Scientist: How does a small helical binder grip a helical surface where greasy side chains sit among charges of both signs? That is the problem posed by our target, a rubrerythrin diiron-binding domain-containing protein from Bacillota.

Target: MAVGGIEVPWEYDELVRLTRQALQDEREAAAFYDQLLRQVYRYDTVQALAQARHDERIHVMLLEDILRELTGMEPPPAGEVRPPVYGTVEEALRVALADEKEAIAFYERLAKMAITPAMRRTFLRIREDEILHATLLEALLRPDPPWMQNE

Starting binder: MEELKKILEEDLKEIEENKEEIKKLYKKIDPEILYEMAYPYYYDIADELLEINYEKAKEILYENEEKKKEFKAKVMPYAVLKYLLRKVKQ

Backbone model:
Amino acid sequence: MAVGGIEVPWEYDELVRLTRQALQDEREAAAFYDQLLRQVYRYDTVQALAQARHDERIHVMLLEDILRELTGMEPPPAGEVRPPVYGTVEEALRVALADEKEAIAFYERLAKMAITPAMRRTFLRIREDEILHATLLEALLRPDPPWMQNE
Amino acid sequence: MEELKKILEEDLKEIEENKEEIKKLYKKIDPEILYEMAYPYYYDIADELLEINYEKAKEILYENEEKKKEFKAKVMPYAVLKYLLRKVKQ
Repeated sequence: MAVGGIEVPWEYDELVRLTRQALQDEREAAAFYDQLLRQVYRYDTVQALAQARHDERIHVMLLEDILRELTGMEPPPAGEVRPPVYGTVEEALRVALADEKEAIAFYERLAKMAITPAMRRTFLRIREDEILHATLLEALLRPDPPWMQNE
Repeated sequence: MEELKKILEEDLKEIEENKEEIKKLYKKIDPEILYEMAYPYYYDIADELLEINYEKAKEILYENEEKKKEFKAKVMPYAVLKYLLRKVKQ
């Protein structure tokens, strides 16, 4: 620790760290949905995933703005994002659902740590989007009624 | 708006070049199916708006429900045409 230096408060460092983690998670989610969209053909699935991908891309830009505000610096550019490998579309949807549920809790935590009302509103709005994504994914994972199943 | 014109410029050229085949395909497909199949193309256009003008995209698509409804109503016909264009070129 340098003499005459000013240490950044612990809560501020933690907010920055967690917001960077959220940014990375959103970049990965957008890539994950983009990859999955190339493998699905069912209308309701395509529509839900396209909406989720769009929302995650908005979230990336919102989090980049928050990081610029918090740090005074450009956030790191997106590196190569390698979404998880999965064996089936159903497996991928279950992974996405679990991740969306974790994101809901994560953004609730970030909202409690927010240092301005505007920042808190942004984290809570992102949380609302993640709740919607979880709802859509749950609907996609329900079995079709027997009369709607393809043979 | 000027952003939408830029986003659609190349697509509109291709749509006009394939107009007669698009018209034929349009008549064959249930309008409800066309609307439903257009949503991924609507989101592609919305994503492009986000890329070229983030502040306007945030205002129109994220912060104001009435502006979002107006944008969707304006764009969905073009999204249907993009879907049909893709089908024609398969």

Colleague: It has to cover the nonpolar patches while accommodating the charges, here using mainly its second and third helices. Every structure we discuss, and every gain, loss or tie, is a computed estimate rather than a measurement.

Scientist: Each step builds on the running best, initially the starting binder. What does p.Tyr43Glu do in the binder's second helix?

Colleague: The modelled interaction gets much weaker. The tyrosine lies against the target's Ala50, Gln51 and His54, while the glutamate variant has no reliable pose. A short, charged side chain probably cannot replace that broad ring.

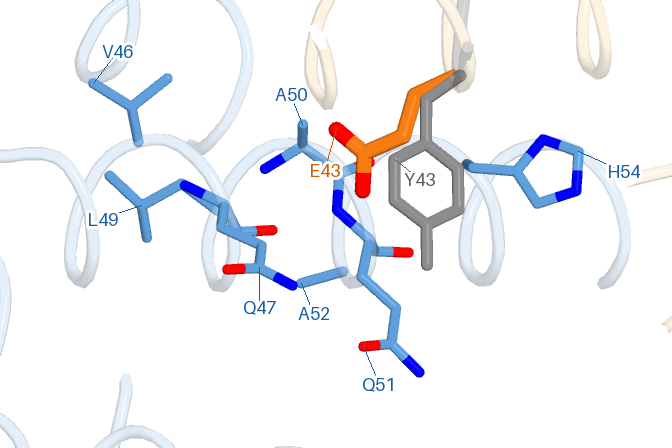
The binder's p.Tyr43Glu, overlaid on the earlier pose near target Ala50, Gln51 and His54, with the old side chain gray, the new one orange and target residues blue. Only one of the repeated predictions is pictured each time, with dashes for its possible hydrogen bonds; the discussion ignores those that don't recur across predictions.

Scientist: And p.Ala46Glu, a turn along?

Colleague: That weakens the modelled interaction sharply. The alanine only grazes target His54, and with glutamate the binder's placement becomes uncertain. There may be a cost to putting charge here, though so light a contact explains little.

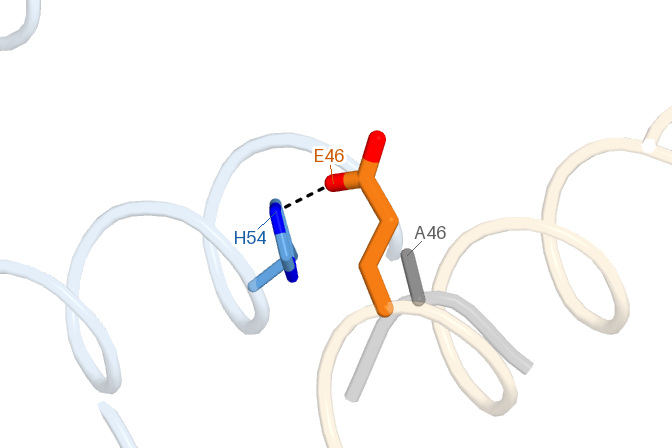
The binder's p.Ala46Glu beside target His54.

Scientist: What about p.Asp47Tyr?

Colleague: The modelled interaction is far weaker. The aspartate forms a salt bridge with target Arg57, and both touches and hydrogen-bonds to target His54. Tyrosine removes the charge and adds bulk, and no dependable pose emerges.

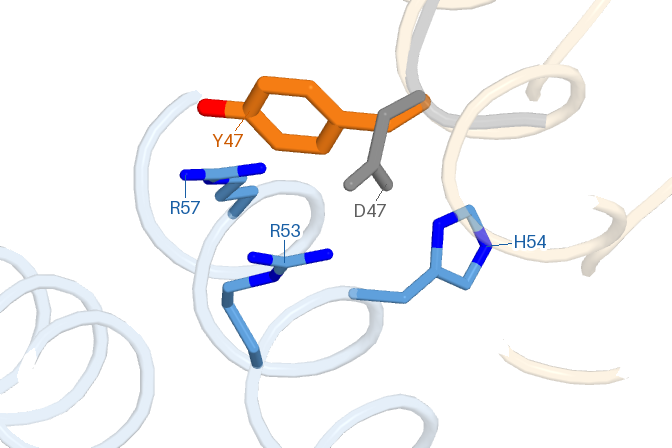
The binder's p.Asp47Tyr, overlaid on the earlier pose near target Arg53, His54 and Arg57.

Scientist: Suppose the charge stays, with p.Asp47Glu?

Colleague: Again the modelled interaction weakens greatly, with no trustworthy pose. Glutamate is one carbon longer, so the carboxylate's exact reach toward target His54 and Arg57 seems to matter.

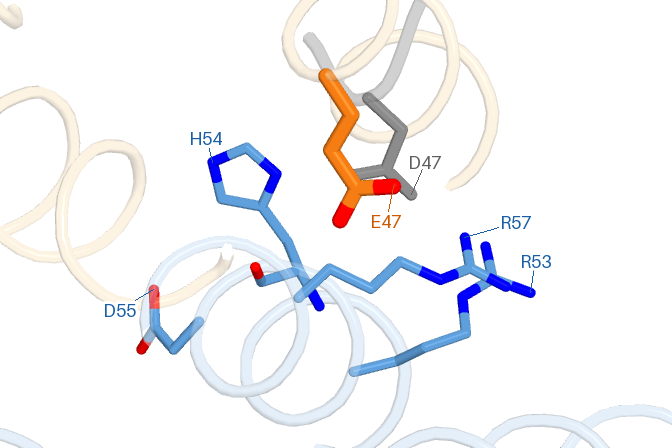
The binder's p.Asp47Glu, overlaid on the earlier pose near target Arg53, His54 and Arg57.

Scientist: And if the size stays, with p.Asp47Asn?

Colleague: A much weaker modelled interaction results, and the pose is again unresolved. A neutral amide cannot form the salt bridge to target Arg57. Together, these variants suggest that both charge and length count.

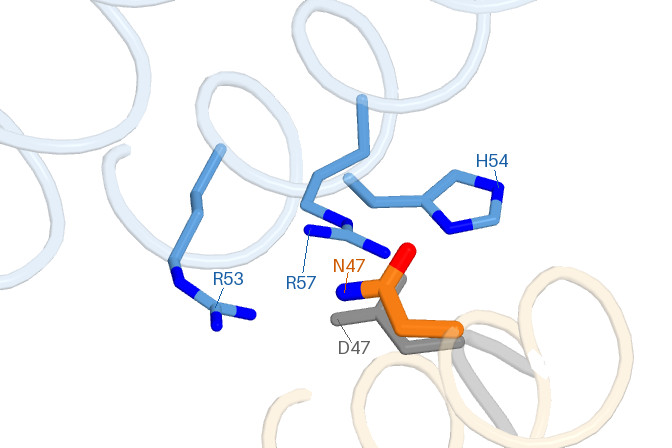
The binder's p.Asp47Asn near target Arg53, His54 and Arg57.

Scientist: How do p.Lys19Phe, p.Ile33Glu, p.Glu36Gln and p.Asp44Glu fare together?

Colleague: The modelled interaction gets stronger, and all four enter the running best. Binder position 19, in the first helix, and position 33, in the second, make no lasting target contact before or after. Gln36 rests on target Tyr43 as the glutamate did, and position 44 loses its salt bridge to target Arg53. These contacts don't explain the gain, and no single mutation can take credit.

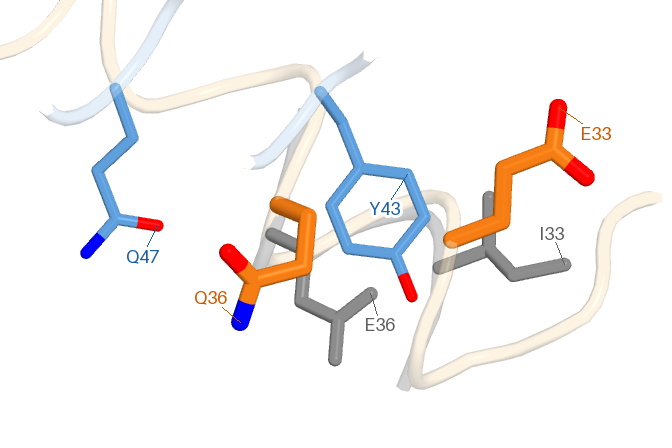
The binder's p.Glu36Gln and p.Ile33Glu, with target Tyr43 and Gln47.

Scientist: What happens with p.Pro40Tyr, in the second helix?

Colleague: It makes the modelled interaction much stronger and is carried forward. Proline touches target Val46, while tyrosine spans both Val46 and Ala50. The binder's Glu33 also now touches and hydrogen-bonds to target Tyr43, and its Gln36 meets target Asp44. The ring plausibly covers more nonpolar surface, and replacing proline may also steady the helix.

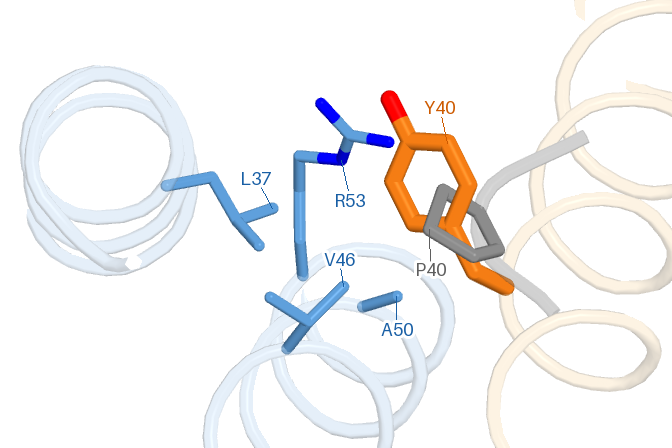
The binder's p.Pro40Tyr among target Leu37, Val46, Ala50 and Arg53.

Scientist: What comes of combining p.Glu33Ile, p.Gln36Glu, p.Met37Phe and p.Tyr40Val?

Colleague: The modelled interaction becomes far weaker. On the binder, Ile33 cannot hydrogen-bond to target Tyr43, Glu36 loses target Asp44 and Gln47, Phe37 trades target Val46 for Tyr41, and Val40 falls short of target Ala50. The salt bridges that binder Glu44 and Asp47 make to target Arg53 in the running best also vanish. The blame can't be apportioned.

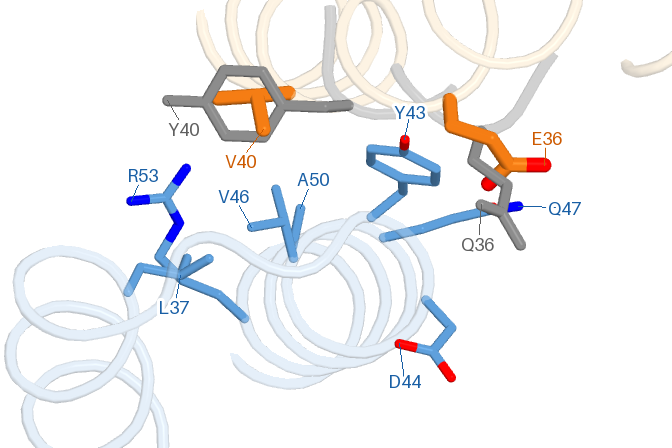
The binder's p.Gln36Glu and p.Tyr40Val near target Tyr43, Asp44, Val46, Gln47 and Ala50.

Scientist: And p.Tyr39Asn alone?

Colleague: The modelled interaction is essentially unchanged, so the running best keeps its tyrosine. Either side chain leans on target Gln47, suggesting that this contact needs no ring.

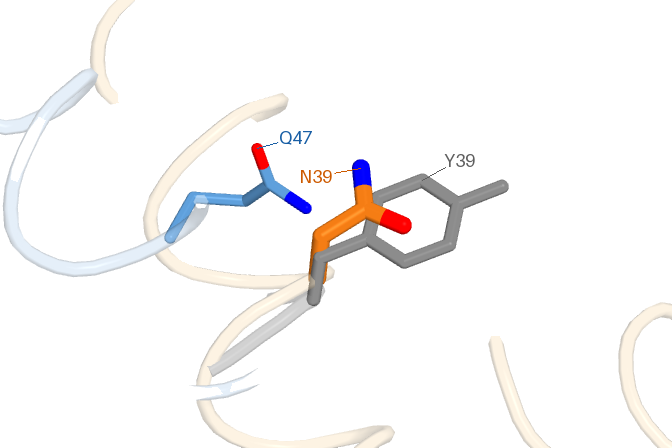
The binder's p.Tyr39Asn beside target Gln47.

Scientist: How about p.Met37Phe, p.Tyr40Phe, p.Ala46Pro and p.Tyr62Trp?

Colleague: Together they leave the modelled interaction much weaker, without a credible pose. The original residues meet target Tyr43, Val46 and Ala50, brush His54 and, from the third helix, reach Leu62 and Arg125. Proline could disrupt the second helix, but the other mutations could also be responsible.

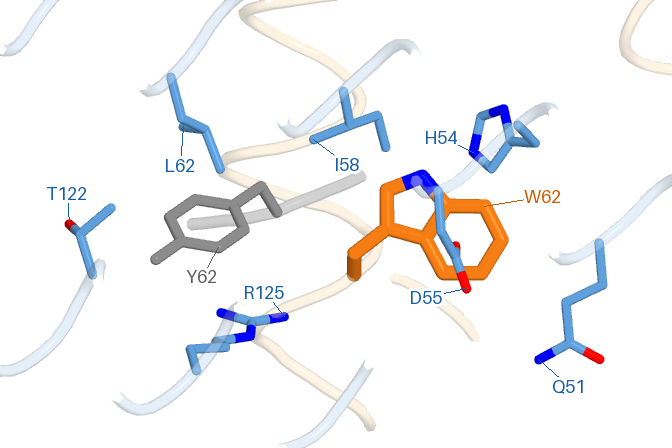
The binder's p.Tyr62Trp, overlaid on the earlier pose near target Ile58, Leu62 and Arg125.

Scientist: What do p.Glu33His, p.Tyr43Leu, p.Ala46Leu and p.Leu61Tyr add up to?

Colleague: The modelled interaction holds about level, and none is kept. The binder's His33 lets go of target Tyr43. Its Leu43 keeps target Ala50 and Gln51 but loses His54, which its Leu46 now contacts. In the third helix, where leucine only skims the target, Tyr61 nestles against target Ile58 and Leu62 and hydrogen-bonds to His59, Arg125 and Asp129. Gains and losses may cancel.

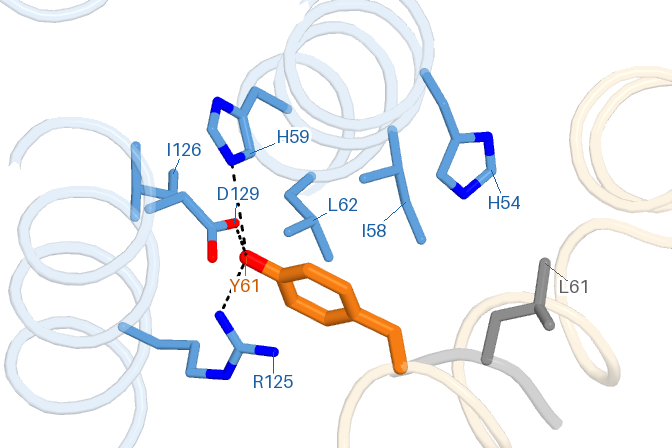
The binder's p.Leu61Tyr among target Ile58, His59, Leu62, Arg125 and Asp129.

Scientist: What does p.Tyr54Lys do in the third helix?

Colleague: It strengthens the modelled interaction and joins the running best. Tyrosine rests on target Met61, whereas lysine forms a salt bridge with target Glu64. Binder Lys58 comes off target Leu62, but binder Glu55 no longer sits close to the like-charged target Asp65. A positive charge appears to suit this acidic end of the site.

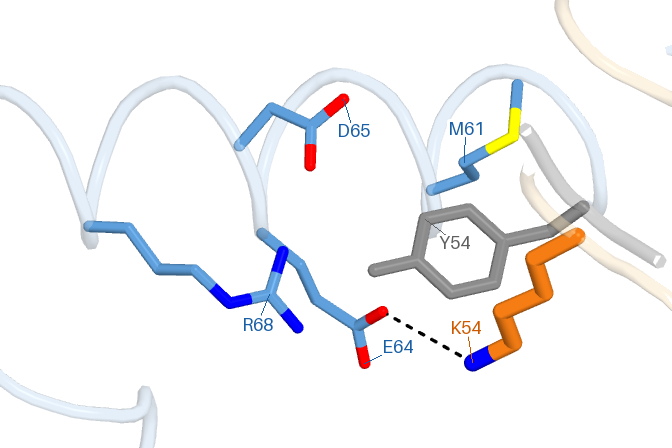
The binder's p.Tyr54Lys near target Met61, Glu64 and Asp65.

Scientist: And p.Tyr40Arg with p.Asp47Glu, p.Leu50Val and p.Glu65Lys?

Colleague: The modelled interaction weakens steeply. Binder Arg40 keeps target Val46 and hydrogen-bonds to the backbone of Leu37, but loses Ala50. Binder Glu47 retains salt bridges to target Arg53 and Arg57 without the hydrogen bond to His54. Where binder Leu50 presses on target Arg57, Ile58 and Met61, valine hardly reaches the latter two. In the fourth helix, Lys65 forfeits a salt bridge to target Arg125. Any of these could contribute.

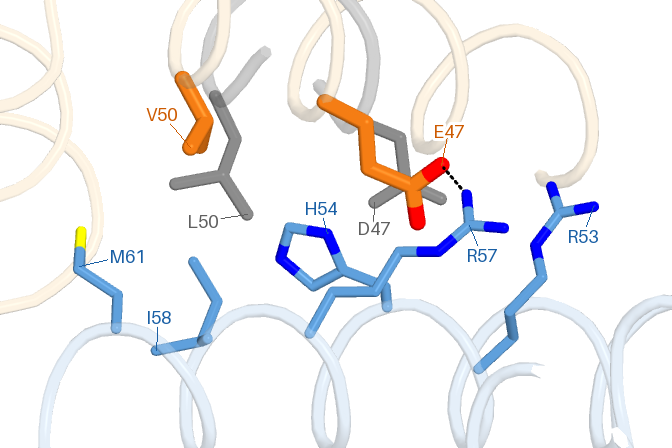
The binder's p.Asp47Glu and p.Leu50Val, with target Arg53, His54, Arg57, Ile58 and Met61.

Scientist: What if the side chain goes altogether, with p.Asp47Gly?

Colleague: The modelled interaction gets weaker. Glycine gives up the salt bridges to target Arg53 and Arg57 and the hydrogen bond to His54, which probably accounts for the loss. The drop is smaller than for the earlier single replacements here, but those begin from a different binder.

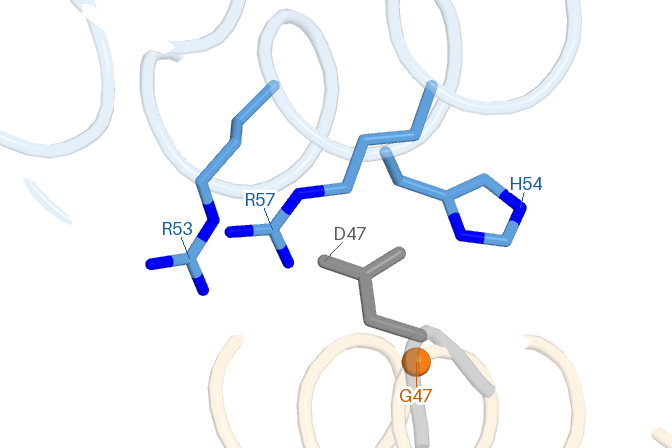
The binder's p.Asp47Gly near target Arg53, His54 and Arg57.

Scientist: How does p.Glu33Val fare?

Colleague: Valine gives a weaker modelled interaction. It still touches target Tyr43 but cannot hydrogen-bond to it. Binder Gln36 also loses target Asp44, and binder Tyr40 loses target Ala50, so the glutamate may help seat this end of the helix.

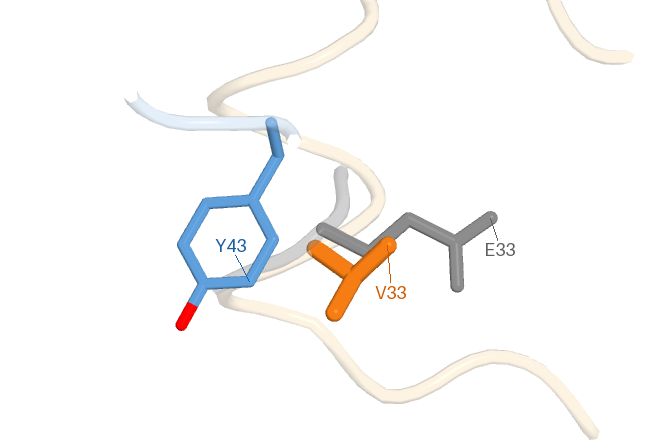
The binder's p.Glu33Val beside target Tyr43.

Scientist: And the reversal, p.Tyr40Pro?

Colleague: The modelled interaction turns much weaker. Tyrosine covers target Leu37, Val46 and Ala50 in the running best, while proline reaches only Val46. Binder Glu33 also parts from target Tyr43, supporting the idea that the tyrosine helps position its neighbours.

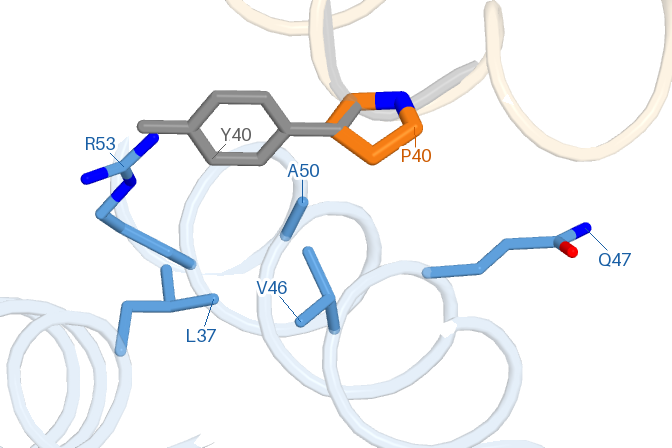
The binder's p.Tyr40Pro among target Leu37, Val46 and Ala50.

Scientist: What about p.Lys87Asn, in the fourth helix?

Colleague: There is no appreciable change in the modelled interaction, and the running best stands. Lysine only brushes target Tyr43, and asparagine makes no persistent contact. Binder Tyr40 slips off target Ala50, apparently at little cost.

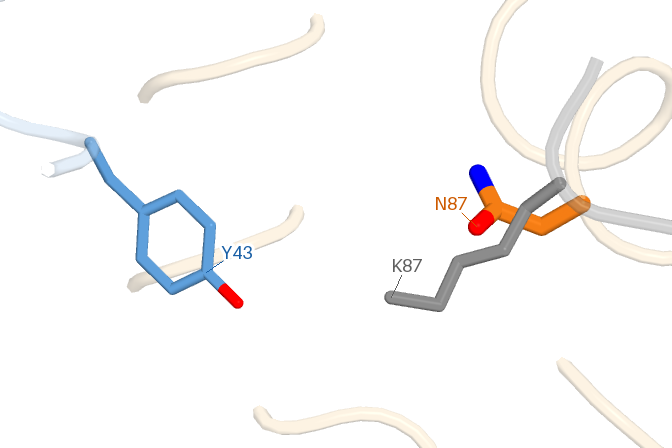
The binder's p.Lys87Asn near target Tyr43.

Scientist: Which design comes out best overall?

Colleague: The one carrying p.Lys19Phe, p.Ile33Glu, p.Glu36Gln, p.Pro40Tyr, p.Asp44Glu and p.Tyr54Lys. Its modelled interaction is far stronger than the starting binder's, and its interface is confidently predicted.

Final binder: MEELKKILEEDLKEIEENFEEIKKLYKKIDPEELYQMAYYYYYEIADELLEINKEKAKEILYENEEKKKEFKAKVMPYAVLKYLLRKVKQ

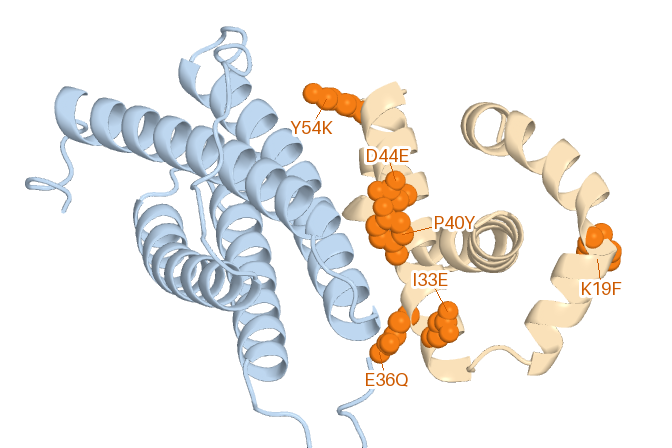
The final complex, with the target pale blue, the binder pale orange and side chains that differ from the start as orange spheres.

Scientist: So what does this target want from a binder?

Colleague: The predictions favor a second helix with tyrosine at binder position 40, over target Leu37, Val46 and Ala50, and aspartate at 47, meeting target Arg53, His54 and Arg57. They favor a hydrogen-bonding glutamate at 33 for target Tyr43, and lysine at 54 for target Glu64. Binder position 43 suits tyrosine, with leucine tolerated in one combination, while 39 and 87 accept asparagine.

The binder's Gln36, Met37, Glu44, Leu50, Lys58, Tyr62 and Glu65 complete the modelled interface, though none is tested alone. The predictions argue against glutamate at binder positions 43 or 46, valine at 33, proline at 40, and any of the tested replacements for Asp47, even those that keep its charge or its size.